The target was a DNA-formamidopyrimidine glycosylase family protein from Acetobacteraceae.

Target sequence: MPELPEVETVMRGMRVHLEGHTISHASTHHTGLRWPFPPGLAKALSGRRVGGFARRGKYILITLSGGMVALLHLGMSGRIVLSRPDADEPVAPPARPAHLVIETRAGARCGLVDPRRFGMVDLV

Starting minibinder sequence: MLLEELKRLFEEFEKNESEEIFEKFEDAFFKYIKENGDEGYLELSEKEQFKIKRAFKWKAEYLKKKQ

Backbone model:
């Protein structure tokens, strides 16, 4: 289970790849985790600029253009897999497909992988 | 027992929705899952699972307001 220092490290990694960038595409695998994704999550994310990141306990808050906030909790097994378009060697793909993927116009990718599905993604 | 503690904390949260009580409930919930695995979650009734989901949704809305 990710603890506070691990959640902080994950948030900072996401910030490095995503902050200030515009989401070009988002996709989901299945309709959610143990809690459903917000209806239309992928569509709602597409086209939005990532404004910033904050952590509140084990929750990661992502400010998006238009006053939207994405909320992320990694639960028991959630991991964030990050890559850049001009990375040296591609990171080996995860053993399972990411439940949520976002890509930026600059080509960065961010995937949520949560095998036990106790994490949460919400738009608030 | 962990299950009894989880149920007690959930009932306390329902009576007084606060961040302090939610955090105690949240810690108890993930401790319960750690000790009992996915099977422990599936043994919770649909009503209990719904209530837990509602509590986590409350936390999400609370955090947005603090933003």

All structures and effects on binding described here were computational predictions rather than measurements.

## Variant 1: L42I and A60R

Binder L42 grazed target R34, and A60 lay at the edge of target L71, D122 and V124. Replacing both was predicted to impair binding, so the starting design remained the running best. The complex could not be modelled reliably, though arginine may have been too bulky for alanine's place.

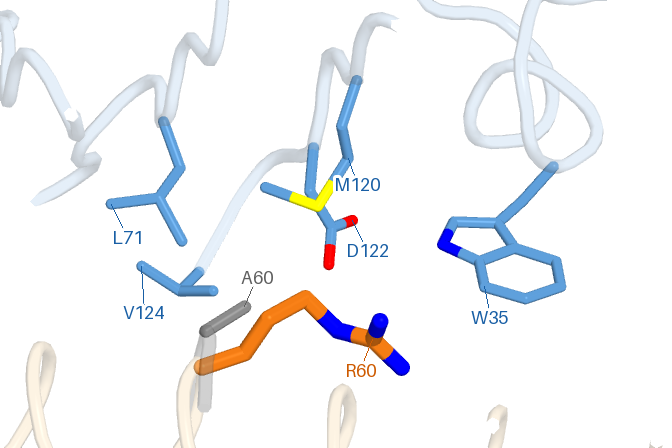
A60R near target L71, D122 and V124, with the old side chain gray, the new one orange and target residues blue. Only one of the repeated predictions is pictured each time, with dashes for its possible hydrogen bonds; the text follows the consensus of the predictions, so the two can differ.

## Variant 2: G40A and K53F

Binder G40 had no consistent target contact, while K53 rested against target W35 and P36. The changes brought a large predicted gain and became part of the running best. F53 met the same two residues, whose rings probably suited an aromatic partner, and binder Y41 gained a hydrogen bond to target W35. A40 stayed off the interface but may have steadied its helix.

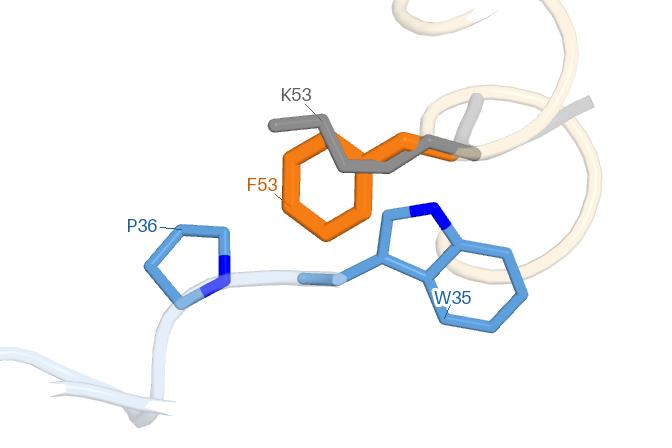
K53F beside target W35 and P36.

## Variant 3: K57R and A60F

Binder K57 touched target M120 and formed a salt bridge with D122; A60 met target L71 and D122. This pair was predicted to impair binding and was dropped. R57 kept only the salt bridge. F60 additionally reached target Y59 and M120, but binder Q67 left target L61, suggesting that the ring nudged the helix aside.

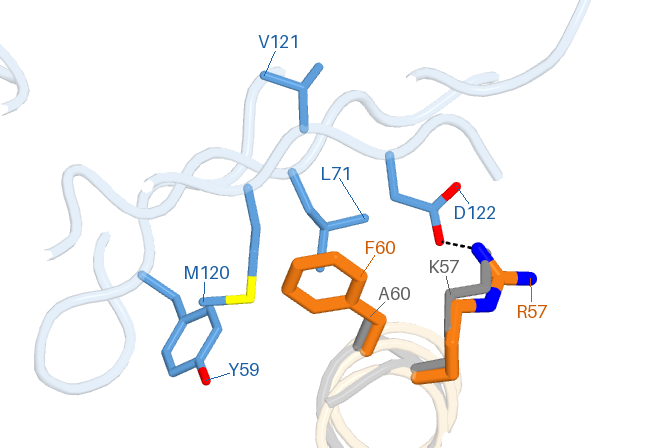
A60F and K57R with target Y59, L71, M120 and D122.

## Variant 4: Y41M and Q67V

Binder Y41 lay against target R34 and F118 and hydrogen-bonded to W35, while Q67 touched target L61. A large predicted loss followed, leaving the running best unchanged. V67 still met L61, but M41 retained only F118. The loss of tyrosine's broad ring and hydroxyl was the likelier cause.

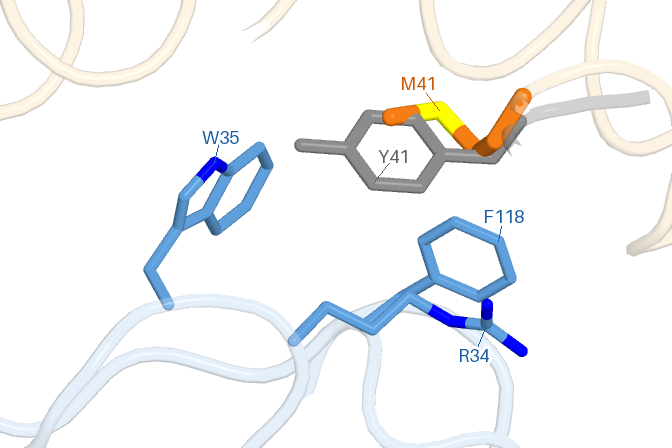
Y41M among target R34, W35 and F118.

## Variant 5: F30Y and I33Y

Binder F30 nestled among target M1, H73, G75 and M76, and I33 leaned on target F118. The two tyrosines were predicted to impair binding severely and were discarded. No dependable binding geometry emerged; a buried hydroxyl at 30 or extra bulk at 33 could have been responsible.

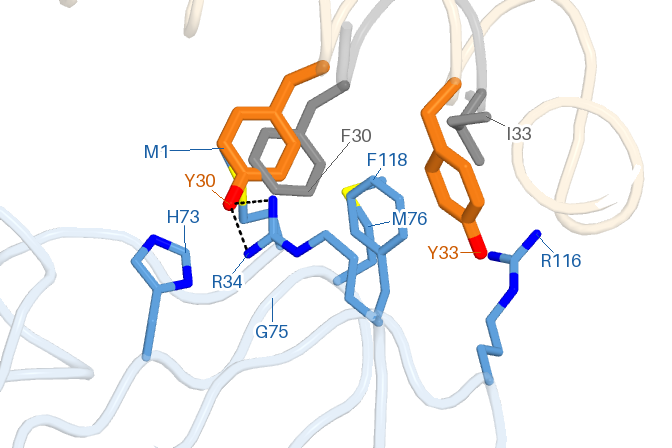
F30Y and I33Y near target M1, H73, G75, M76 and F118.

## Variant 6: K34Y and F53K

Binder K34 touched target M76, and F53 covered target W35 and P36. The variant was set aside after a large predicted loss. Y34 still met M76, but K53 reached only W35, and binder F29 and F30 shifted toward target R34. Removing the ring at 53 may have loosened the surrounding fit.

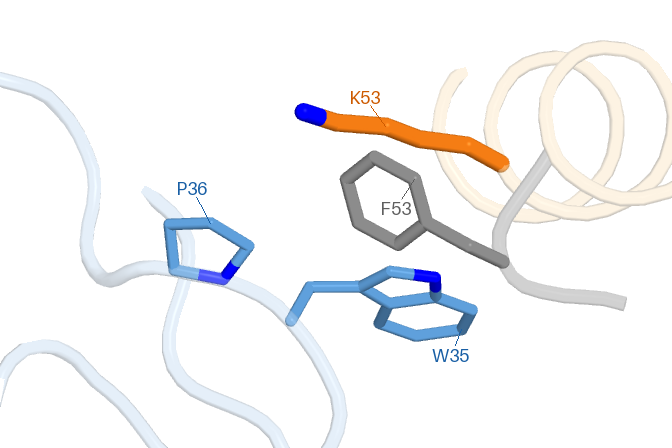
F53K next to target W35 and P36.

## Variant 7: D38Y and F53L

Binder D38 formed salt bridges with target R34 and R116 and touched F118; F53 sat against target W35 and P36. Together the changes were predicted to impair binding greatly, and neither was kept. The binder's placement was uncertain, but removing a negative charge between two arginines was a plausible cost, as was losing the ring at 53.

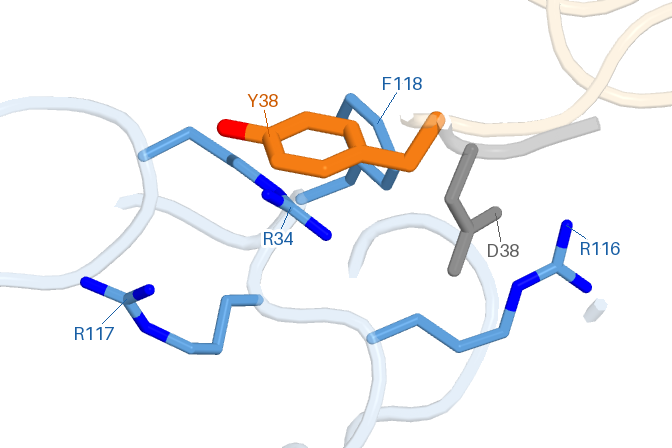
D38Y near target R34, R116 and F118, with the variant overlaid on the earlier design's pose.

## Variant 8: E23D and L42D

Binder E23 made no lasting target contact, and L42 only brushed target R34. A large predicted gain made this variant the running best. D23 remained off the interface, whereas D42 formed a salt bridge with R34. A second carboxylate for this arginine, alongside binder D38, probably explained the gain, although the changes were not tested separately.

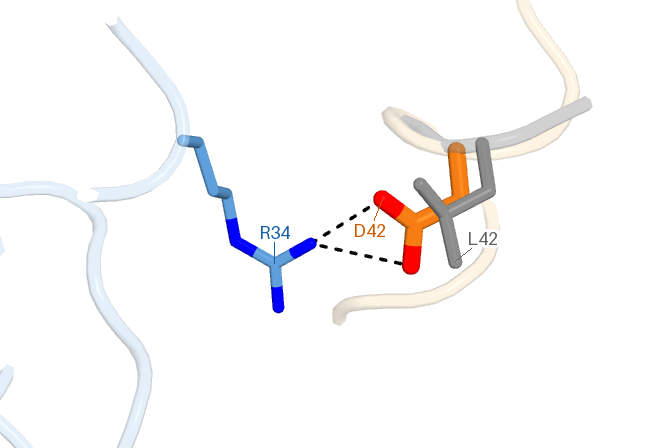
L42D beside target R34.

## Variant 9: E19M and Y41L

Binder E19 had no regular target partner, while Y41 engaged target R34, W35 and F118. The result was a large predicted loss, and the running best stood. M19 found no partner either, and L41 held only F118. Binder D42 also lost its salt bridge, suggesting that tyrosine had helped to position target R34.

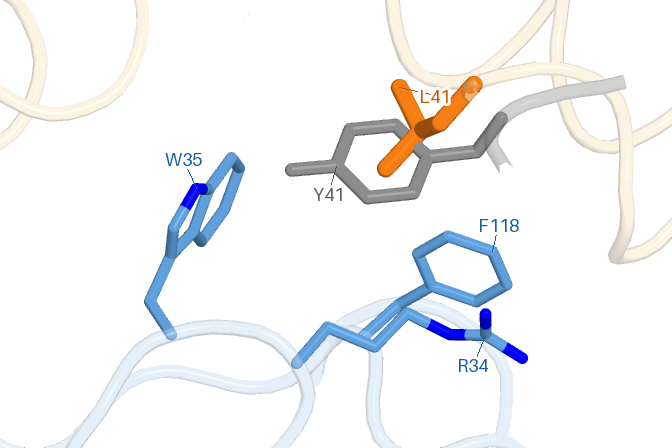
Y41L with target R34, W35 and F118.

## Variant 10: Y41A and K64L

Binder Y41 bridged target R34, W35 and F118; K64 touched target V124 and hydrogen-bonded to its backbone. These changes were predicted to impair binding sharply and were not retained. L64 met target V69 and V124 without the hydrogen bond. A41, like methionine and leucine before it, kept only F118, again implying that hydrophobic contact alone could not replace tyrosine.

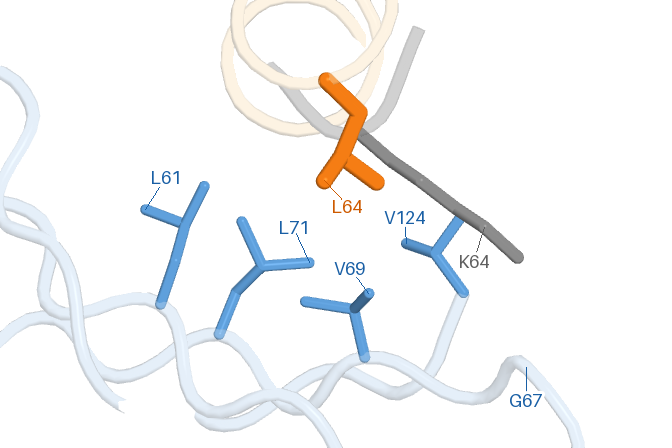
K64L near target V69 and V124.

## Variant 11: F25A and E26L

Binder F25 made no persistent target contact, whereas E26 hydrogen-bonded to target Y59 and H73. The pair gave a predicted loss and was abandoned. L26, unable to form those bonds, merely skimmed H73. A25 stayed clear of the target, though removing its ring might have weakened the binder's own fold.

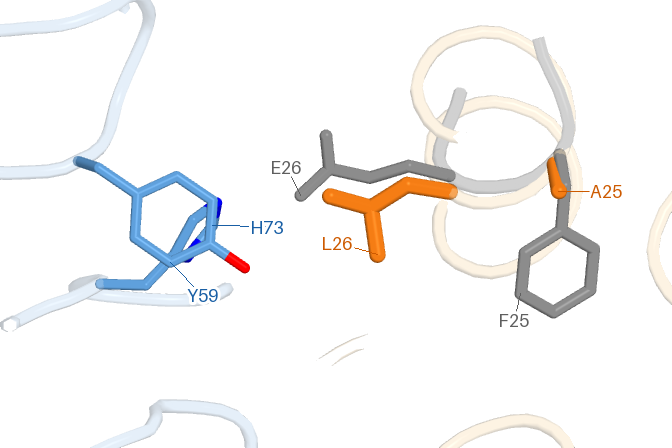
E26L and F25A, shown with target Y59 and H73.

## Variant 12: F53K and A60V

Binder F53 lay over target W35 and P36, and A60 adjoined target L71 and D122. With a large predicted loss, this variant did not replace the running best. V60 kept alanine's partners. K53 lost P36, and binder Y41 and I52 lost their contacts with target W35, pointing again to the missing ring, although valine's bulk may have contributed.

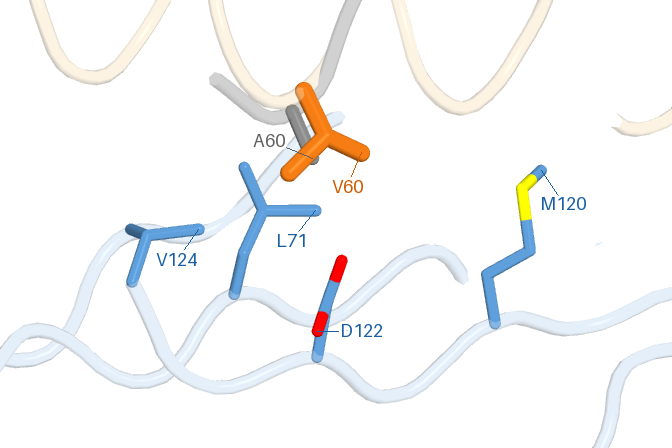
A60V near target L71 and D122.

## Variant 13: F30L and L63Q

Binder F30 contacted target M1, H73, G75 and M76, while L63 sat among target R56, Y59, L61 and L71. Changing both was predicted to impair binding markedly, so both were left as before. The model gave no trustworthy arrangement. Leucine may have underfilled the first site, and polar glutamine may have suited the largely nonpolar second site poorly.

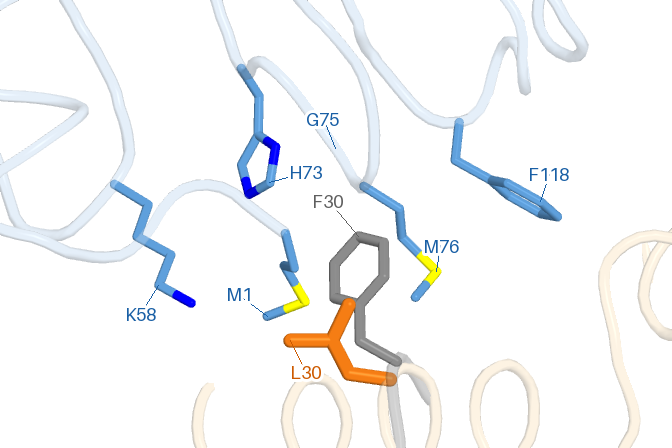
F30L near target M1, H73, G75 and M76, with the variant superimposed on the earlier design's pose.

## Variant 14: E43K and E61R

Binder E43 had no stable target contact, and E61 just reached target V124. These charge reversals were predicted to improve binding and joined the running best. K43 and R61 made no new contacts, although binder K34 regained its contact with target M76. The contacts offered little explanation for the gain.

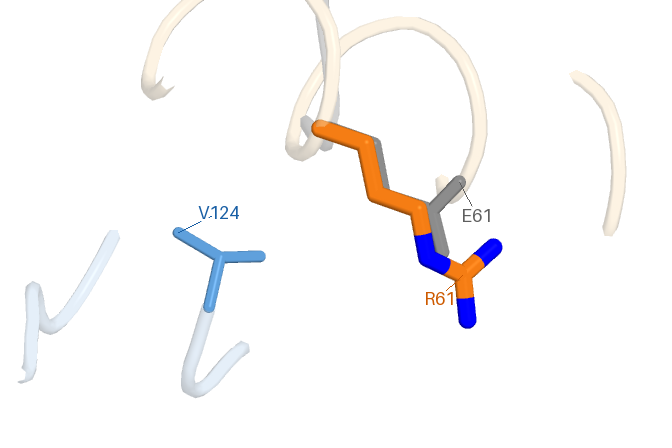
E61R near target V124.

## Variant 15: F56L and K57N

Binder F56 rested on target W35 and M120, and K57 formed a salt bridge with target D122. The outcome was a large predicted loss, and the changes were rejected. L56 kept M120 and gained a backbone hydrogen bond to target Y59, but no longer reached W35. Neutral N57 could not form the salt bridge. Either missing interaction could have mattered.

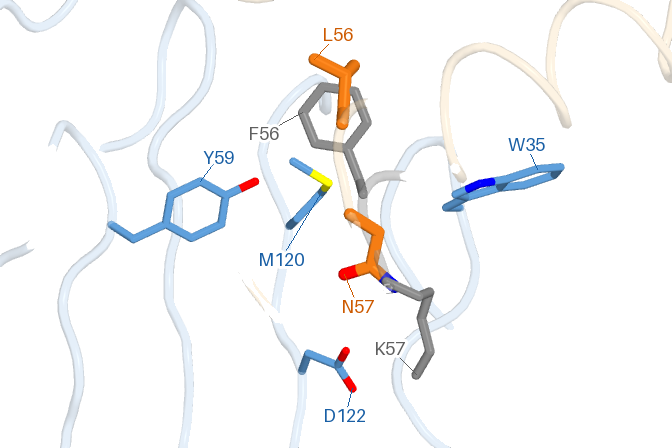
F56L and K57N with target W35, Y59, M120 and D122.

## Variant 16: F29T and F53L

Binder F29 and F53 both touched target W35, with F53 also meeting P36. The smaller side chains were predicted to impair binding substantially and were not carried forward. T29 lost consistent contact with the target, and L53 reached only W35. Stripping two aromatic neighbours from the tryptophan probably left it poorly covered.

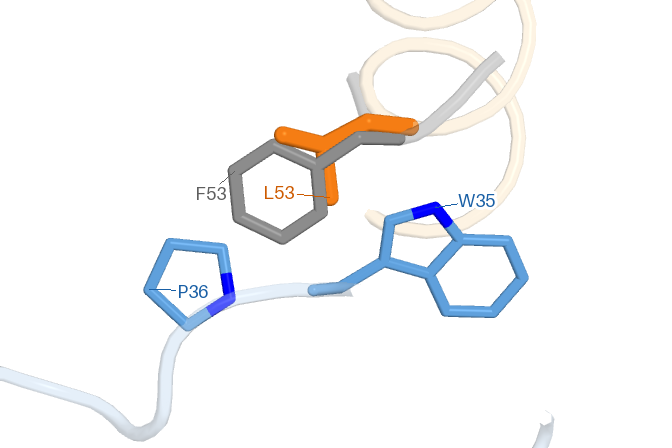
F53L beside target W35 and P36.

## Final design and the target's preferences

Variant 14 was the best overall, with a confidently modelled interface and a large predicted gain over the start. It carried E23D, G40A, L42D, E43K, K53F and E61R.

Final sequence: MLLEELKRLFEEFEKNESEEIFDKFEDAFFKYIKENGDEAYDKLSEKEQFKIFRAFKWKARYLKKKQ

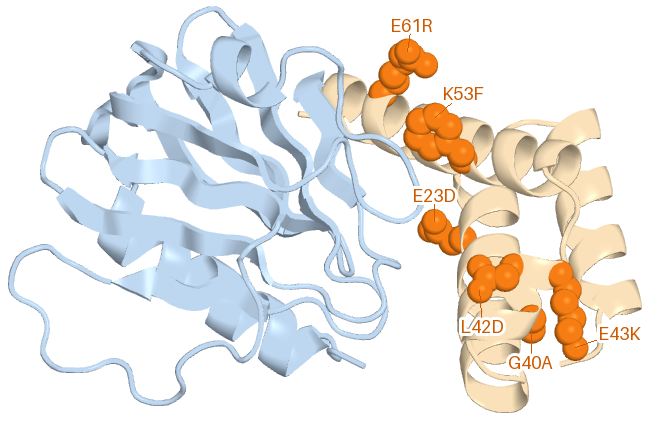
The final complex, with the target pale blue, the binder pale orange and side chains that differ from the start as orange spheres.

Because changes came in pairs, single-position preferences remained inferences. The predictions favored aromatic cover for target W35 from binder F29, F56 and especially F53, which also reached target P36. They favored tyrosine at binder position 41, linking target R34, W35 and F118. Acidic binder residues suited the target's arginines, with D38 facing R34 and R116, and D42 facing R34.

Elsewhere, the predictions favored keeping binder F30 against target M1, H73, G75 and M76, and binder L63 against target Y59, L61 and L71. The favored polar anchors were binder E26 for target Y59 and H73, binder K57 for target D122, and binder K64 for the backbone of target V124. The changes to avoid, on these predictions, were removing the aromatic rings around target W35, replacing the charged anchors with neutral residues, adding polar groups at binder positions 30 or 63, and enlarging binder I33 or A60.